Engineer: A tyrosine sits on a strand of our target, an invasion protein from unclassified Leisingera, with the second strand of an 81-residue minibinder lying against it.

The target is: MFKVLVAATAMVVLATASQAKPKQVAKHSNWSVLCDRKTGECSATQKLRAAGKDTIEISGFPVQAGEAAAGLEITVPGNALLKPGITISIDGGTLLGYDYTVCQKSRCLIQLGLTKKTLKKYLSGKTGEIHYYLFDDPYVHRTARFSLSGFSAAFADVEHRAGPRRVHSH

The starting binder is: SSRSIRFKAKLYKGGKLYEYASIILADVPKDSKGNLESLIKFFLFMLKRLLSKSGSSSSDLKVTVIVEDDDDSKEFDARLD

A model of the two together, with the target as the first chain:
């Protein structure tokens, strides 16, 4: 058990710093490399549009922390039905389940880790599926399909831009 | 032959519960011995990404981290910087 106490509260310039849009610095087929203008951190990103204006965004980036080889961040509509979470499969393979991390305003976010084994499926795969439910029609099983064409190249591009890994130990 | 590791956080601002967060690392081999320190580093890294996108300073948040690995559950206090 490690316990660390946090120092006193500081005044924050919150909303203005977070409003800048990320910069697209490369495109690899269906995947864009987007970099945060403030931090310089990059990800491989695909945006999906579905009927009824569902919008799904998927961002992947390398990490090296224990069994985690990559992080993935997914945004879904804010009226997501939270209890079931989401499931993801690659090329019709095993469904892996994940929790919603936070929901704010019009979007819900899932942050998740990929093991080396699962990352390899993304790097060599053709198609992924995200399965989710919306609160407004909770009996309708929804599926967002995404292409993995260009993901391996985009992910490698992100790795190259990161240089030495920056996962801080405390 | 595989398991999921779930990370939960209680985020405190000014001594009050502010938010919950959950992150899963799925498909971890059963025979893999989790290095708890490395797993916590992964989770804190992901939380910092979350807060950075909102423009929040991570230095004003106290975090209680709960790591659930099969039937084992361990709780830690941590700092996001």
């Amino acid at each position: 058990m490690f316990k660390v106490l946090v120092a006193a509260t500081a005044m924050v310039v919150l909303a203005t710093a977070s409003q800048a849009k990320p910069k697209q610095v490369a495109k690899h087929s269906n995947w864009s490399v987007l970099c945060d203008r403030k931090t310089g951190e990059c990800s491989a990103t695909q945006k999906l549009r579905a009927a009824g204006k569902d919008t799904i965004e998927i961002s992947g980036f390398p990490v090296q922390a224990g069994e985690a080889a990559a992080g993935l961040e997914i945004t879904v509509p804010g009226n997501a039905l939270l209890k079931p979470g989401i499931t993801i499969s690659i090329d019709g393979g095993t469904l892996l389940g994940y929790d919603y991390t936070v929901c704010q305003k019009s979007r819900c976010l899932i942050q998740l880790g990929l093991t080396k084994k699962t990352l390899k499926k993304y790097l060599s795969g053709k198609t992924g599926e995200i399965h989710y439910y919306l609160f407004d029609d909770p009996y309708v099983h929804r599926t967002a399909r995404f292409s993995l064409s260009g993901f391996s190249a985009a992910f490698a591009d992100v790795e190259h831009r990161a240089g030495p890994r920056r996962v801080h130990s405390h | 032959s595989s398991r999921s590791i779930r990370f939960k956080a209680k985020l405190y601002k000014g001594g009050k519960l502010y938010e919950y967060a959950s992150i899963i690392l799925a498909d971890v081999p059963k025979d893999s011995k989790g290095n708890l320190e490395s797993l916590i580093k992964f989770f804190l890294f992901m939380l910092k990404r979350l807060l950075s996108k909102s423009g929040s300073s991570s230095s004003d948040l106290k975090v209680t981290v709960i790591v659930e690995d099969d039937d084992d559950s361990k709780e830690f206090d941590a700092r996001l910087d």

Analyst: That tyrosine is the target's Y98, and the binder's first helix covers target F61 and V63. All structures here are modelled, so every binding effect is a prediction and not a measurement. Each round substitutes binder residues in the reference, the best design so far.

Engineer: Do E19D, S22T and R49E compromise predicted binding?

Analyst: Yes, severely, and no reliable pose emerges. S22 had hydrogen-bonded to target D99, and R49 formed salt bridges with target E41 and E73. Placing an acid beside those acids is a plausible cause, though untested alone.

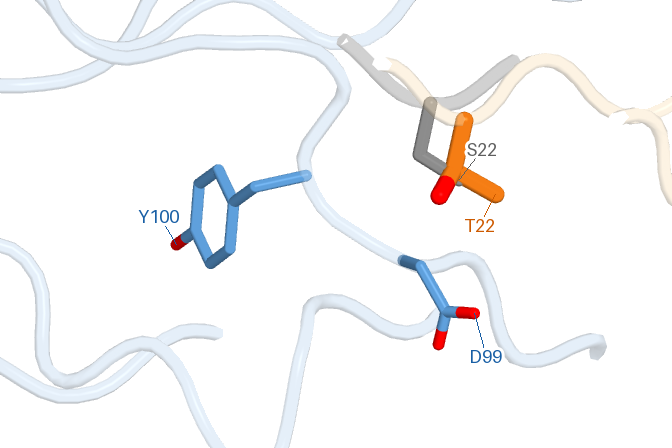
S22T near D99 and Y100, with the old side chain gray, the new one orange and target residues blue. Here and below, any dashes link polar atoms that lie close in one sampled model; the text goes by what most predictions agree on, which may be fewer bonds.

Engineer: Does the I24Q, F45W, E75Y variant bind less well than the reference?

Analyst: Yes, less well in the model. Q24 keeps the backbone pairing with target G113 and adds hydrogen bonds, but W45 retains only target F61, losing V63 and V167. Y75 makes no lasting contact. Poorer packing may outweigh the polar gains.

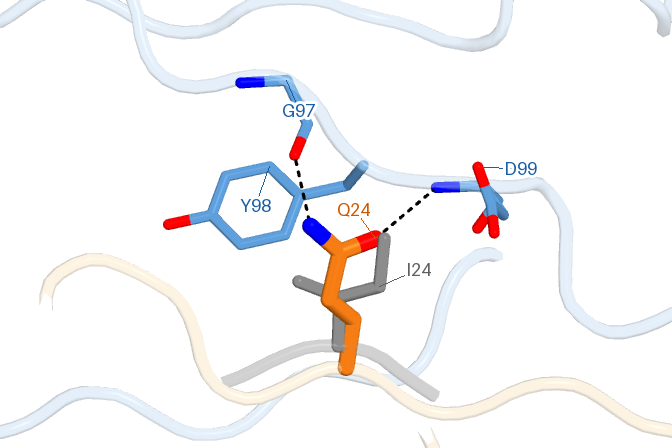
I24Q beside target G97, Y98 and D99.

Engineer: Can G34V, S38D and S54L be regarded as beneficial?

Analyst: Yes, predicted binding improves, and this becomes the reference. D38 settles against target G66, which serine only grazed, while V34 and L54 brush target E67 and Q104. The pose shifts and sheds hydrogen bonds elsewhere, so these small gains hardly explain the result.

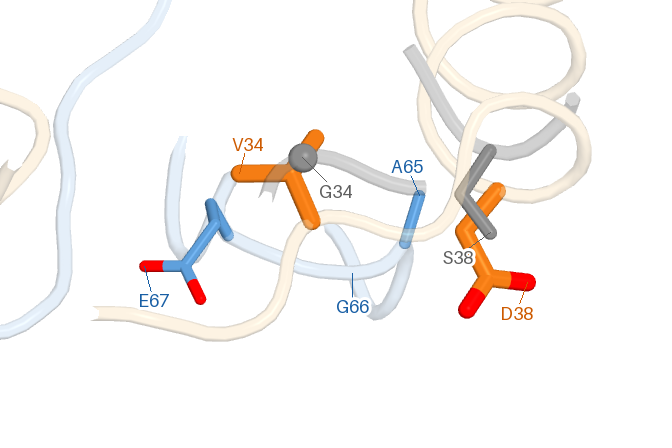
S38D and G34V by target A65, G66 and E67.

Engineer: Do L25P, D27E and R49W compromise binding?

Analyst: Yes, the prediction is far worse, with no dependable pose. L25 had nestled against target A68 and G113, and proline, lacking a backbone NH, could disrupt its strand. Tryptophan also removes the charge R49 offered the target's acids.

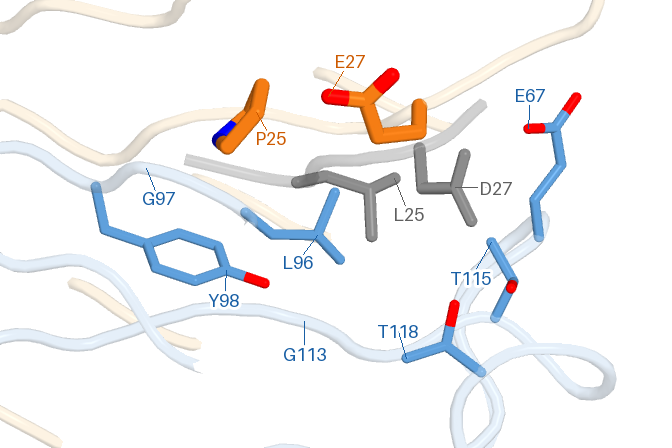
L25P and D27E near target E67, Y98 and G113.

Engineer: Does the S22T, S73I variant bind less well?

Analyst: No, it is predicted to bind better, and both substitutions carry forward. T22 gives up target D99 and pairs backbone to backbone with target T101. I24 and A26 gain similar bonds to target Q111 and G113, while I73 has no steady contact. Threonine favors strands, which may help the pairing. Its presence in the first round evidently says little about its own effect.

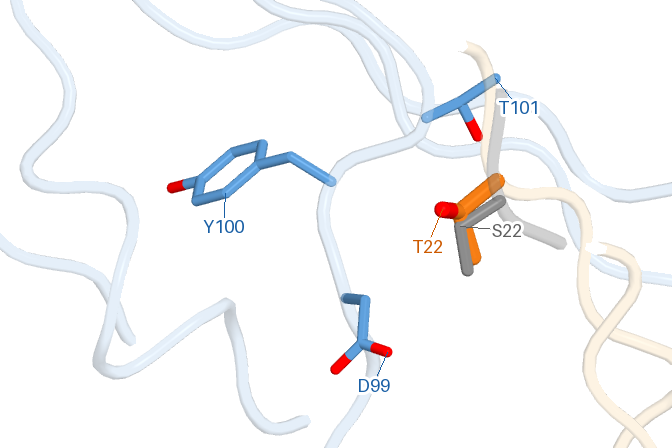
S22T alongside target D99, Y100 and T101.

Engineer: Can I23T, V28E and M46A be considered beneficial?

Analyst: No, they are predicted to be very detrimental, leaving no credible pose. M46 had lain against target F61, G71 and Q111, a space alanine probably cannot fill. V28E also puts an acid where valine touched target E67.

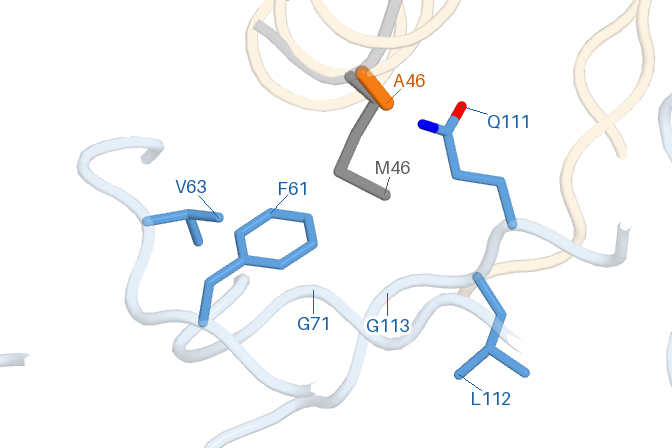
M46A facing target F61, G71 and Q111.

Engineer: Do L25R and D38Y compromise binding?

Analyst: Yes, badly in the model, and the pose is uncertain. L25 had sat against target A68 and G113, and D38 against target G66. Such small partners let the chains come close, perhaps too close for arginine or tyrosine.

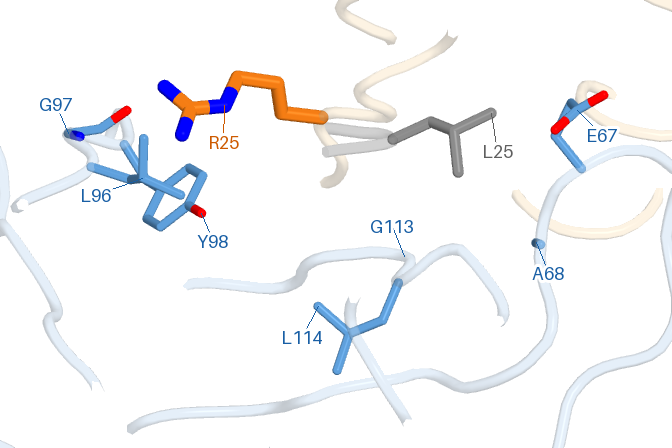
L25R laid onto the earlier design's pose, near target A68 and G113.

Engineer: Does the R6Q, I23K, L54I variant bind less well?

Analyst: Yes, far less well by prediction. Q6 loses the salt bridge to target D99, K23 makes only glancing contacts, and T22 unpairs from target T101. I54 still rests on target Q104, so the trouble more likely lies in the strands.

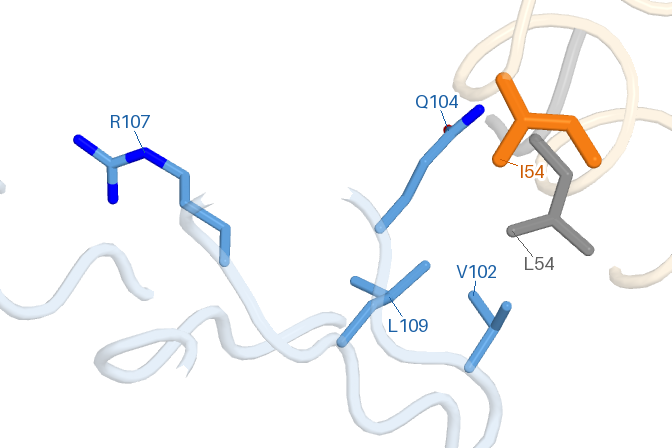
L54I near target V102, Q104 and R107.

Engineer: Are R6E, I23D and L50F beneficial?

Analyst: No, the predicted effect is detrimental. E6 abandons target D99. D23 hydrogen-bonds to the target backbone at L112 and G113, and F50 reaches target V102 and L109, but T22 and I24 lose backbone pairing. The new contacts apparently do not compensate.

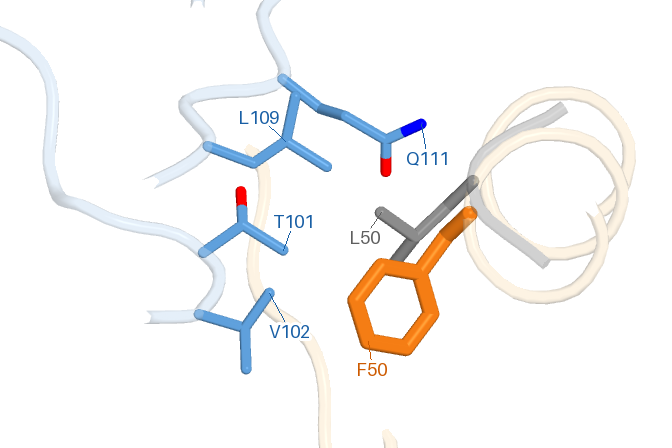
L50F among target T101, V102, L109 and Q111.

Engineer: Do I24V, L25I and D27Y compromise binding?

Analyst: Yes, the predicted loss is large. I25 takes over contacts I24 had made, touching target Y98 and pairing with G113, while Y27 lies on target L96 and Y98. This suggests the strand slips by a residue, so even conservative substitutions may disturb its alignment.

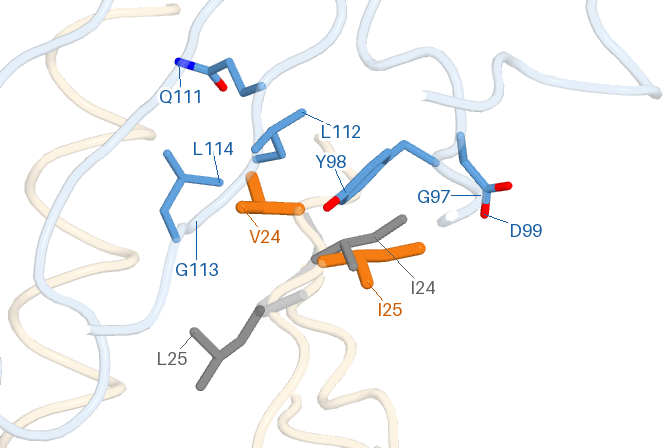
I24V and L25I near target Y98, Q111 and G113.

Engineer: Does the I23A, A26H, R49M variant bind less well?

Analyst: Yes, modelled binding is weaker. H26 reaches target L96 but loses the backbone bond to G113. M49 keeps target F61 while dropping arginine's hydrogen bond to target C42, and A23 remains marginal. Either lost bond could matter.

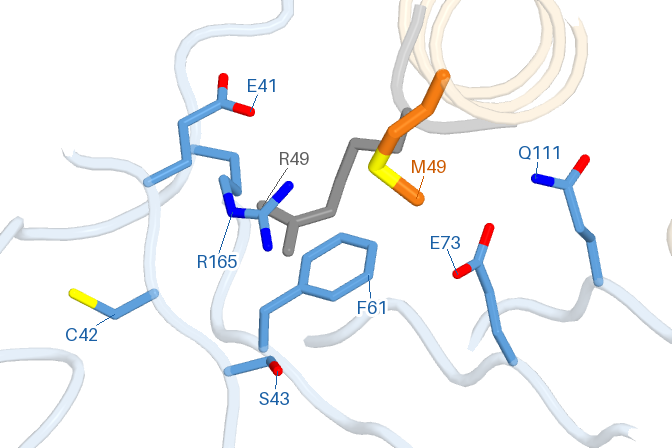
R49M near target E41, C42, F61 and E73.

Engineer: Can A26G, K41L and K48R be regarded as beneficial?

Analyst: No, predicted binding declines. G26 loses both alanine's contact with target Y98 and its pairing with G113, possibly because glycine is more flexible. L41 trades target A65 for S169, and R48 has no stable partner.

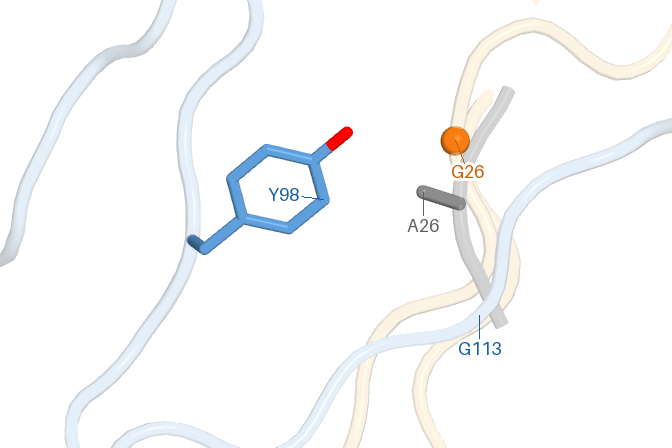
A26G beside target Y98 and G113.

Engineer: Do A26L and V34H compromise binding?

Analyst: Yes, greatly in the prediction. L26 covers target L96 and Y98 but forfeits the G113 bond, while H34 merely skims target E67, as valine did. Glycine, histidine and leucine variants all lose that bond, suggesting alanine is the right size, though none is tested alone.

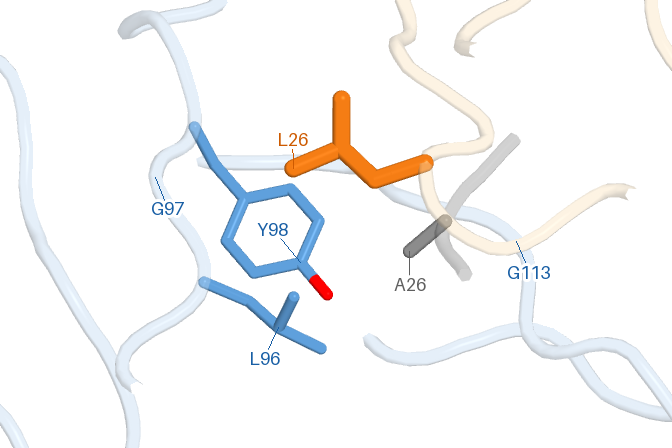
A26L near target L96, Y98 and G113.

Engineer: Does the I23S, L25T, L54E variant bind less well?

Analyst: Yes, it is expected to bind much less well. T25 leaves target A68 and G113 for Y98, S23 touches the target only lightly, and T22 loses target T101. E54 gains a hydrogen bond to target Q104, which seemingly cannot offset the displaced strand.

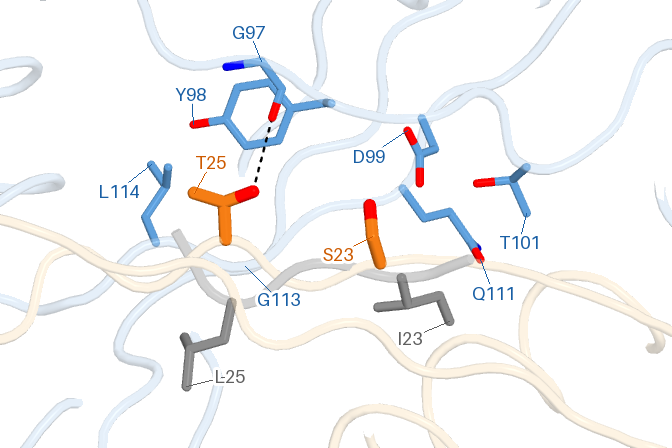
L25T and I23S near target Y98, Q111 and G113.

Engineer: Can F45I, S52K and K53Y be considered beneficial?

Analyst: Yes, they are predicted to help, and all enter the reference. K52 forms a salt bridge with target D36, which serine scarcely reached. Y53 gives up lysine's salt bridges but lies against target V102, Q104 and L109, and removes a positive charge near target R107. I45 keeps target V63 and loses F61. Better charge matching and packing may share the credit.

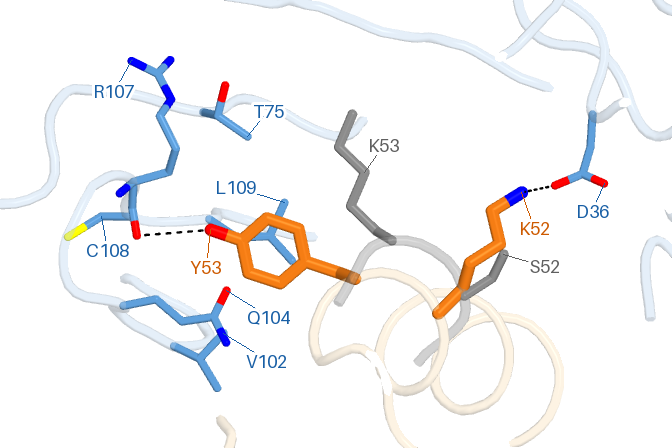
K53Y and S52K near target D36, V102, R107 and L109.

Engineer: Do A9S and D60G compromise binding?

Analyst: Yes, the prediction worsens. Neither position steadily contacts the target before or after, yet the pose shifts and T22 unpairs from target T101. Direct contacts cannot explain that, though an effect on the binder's fold might.

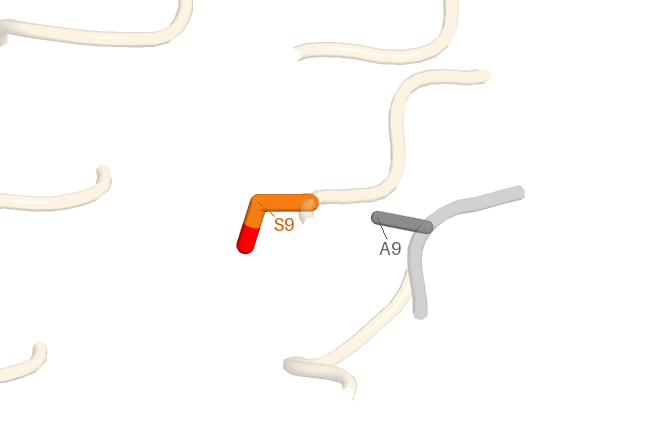
A9S, with no target residue close enough to draw.

Engineer: Which design is best overall?

Analyst: The one carrying S22T, G34V, S38D, F45I, S52K, K53Y, S54L and S73I. Its predicted binding is far better than the start's, and its interface is modelled with confidence.

Its sequence is: SSRSIRFKAKLYKGGKLYEYATIILADVPKDSKVNLEDLIKFFLIMLKRLLKYLGSSSSDLKVTVIVEDDDDIKEFDARLD

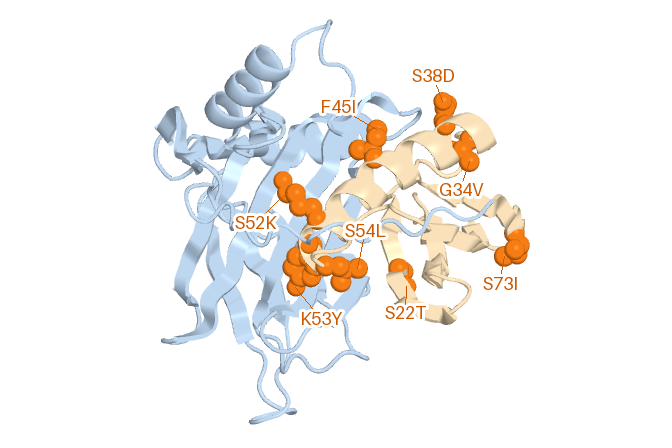
The final complex, target pale blue and binder pale orange, with side chains that differ from the start as orange spheres.

Engineer: What does this target want from a binder?

Analyst: The predictions favor an aligned strand, with binder T22, I24 and A26 pairing their backbones with target T101, Q111 and G113. They favor hydrophobic I24 and small A26 against target Y98, and leucine at 25 against target A68.

Along the helix, they favor nonpolar F42, I45, M46 and L50 over target A68, V63, F61 and V102 respectively, plus an aromatic at 53 by target L109. Positive binder residues at 6, 49 and 52 suit target D99, E73 and D36.

Since substitutions come in groups, the cautions are inferences: avoid acids at 6 or 49, shrinking M46, replacing L25 or A26, and gaining side-chain contacts at the cost of backbone pairing.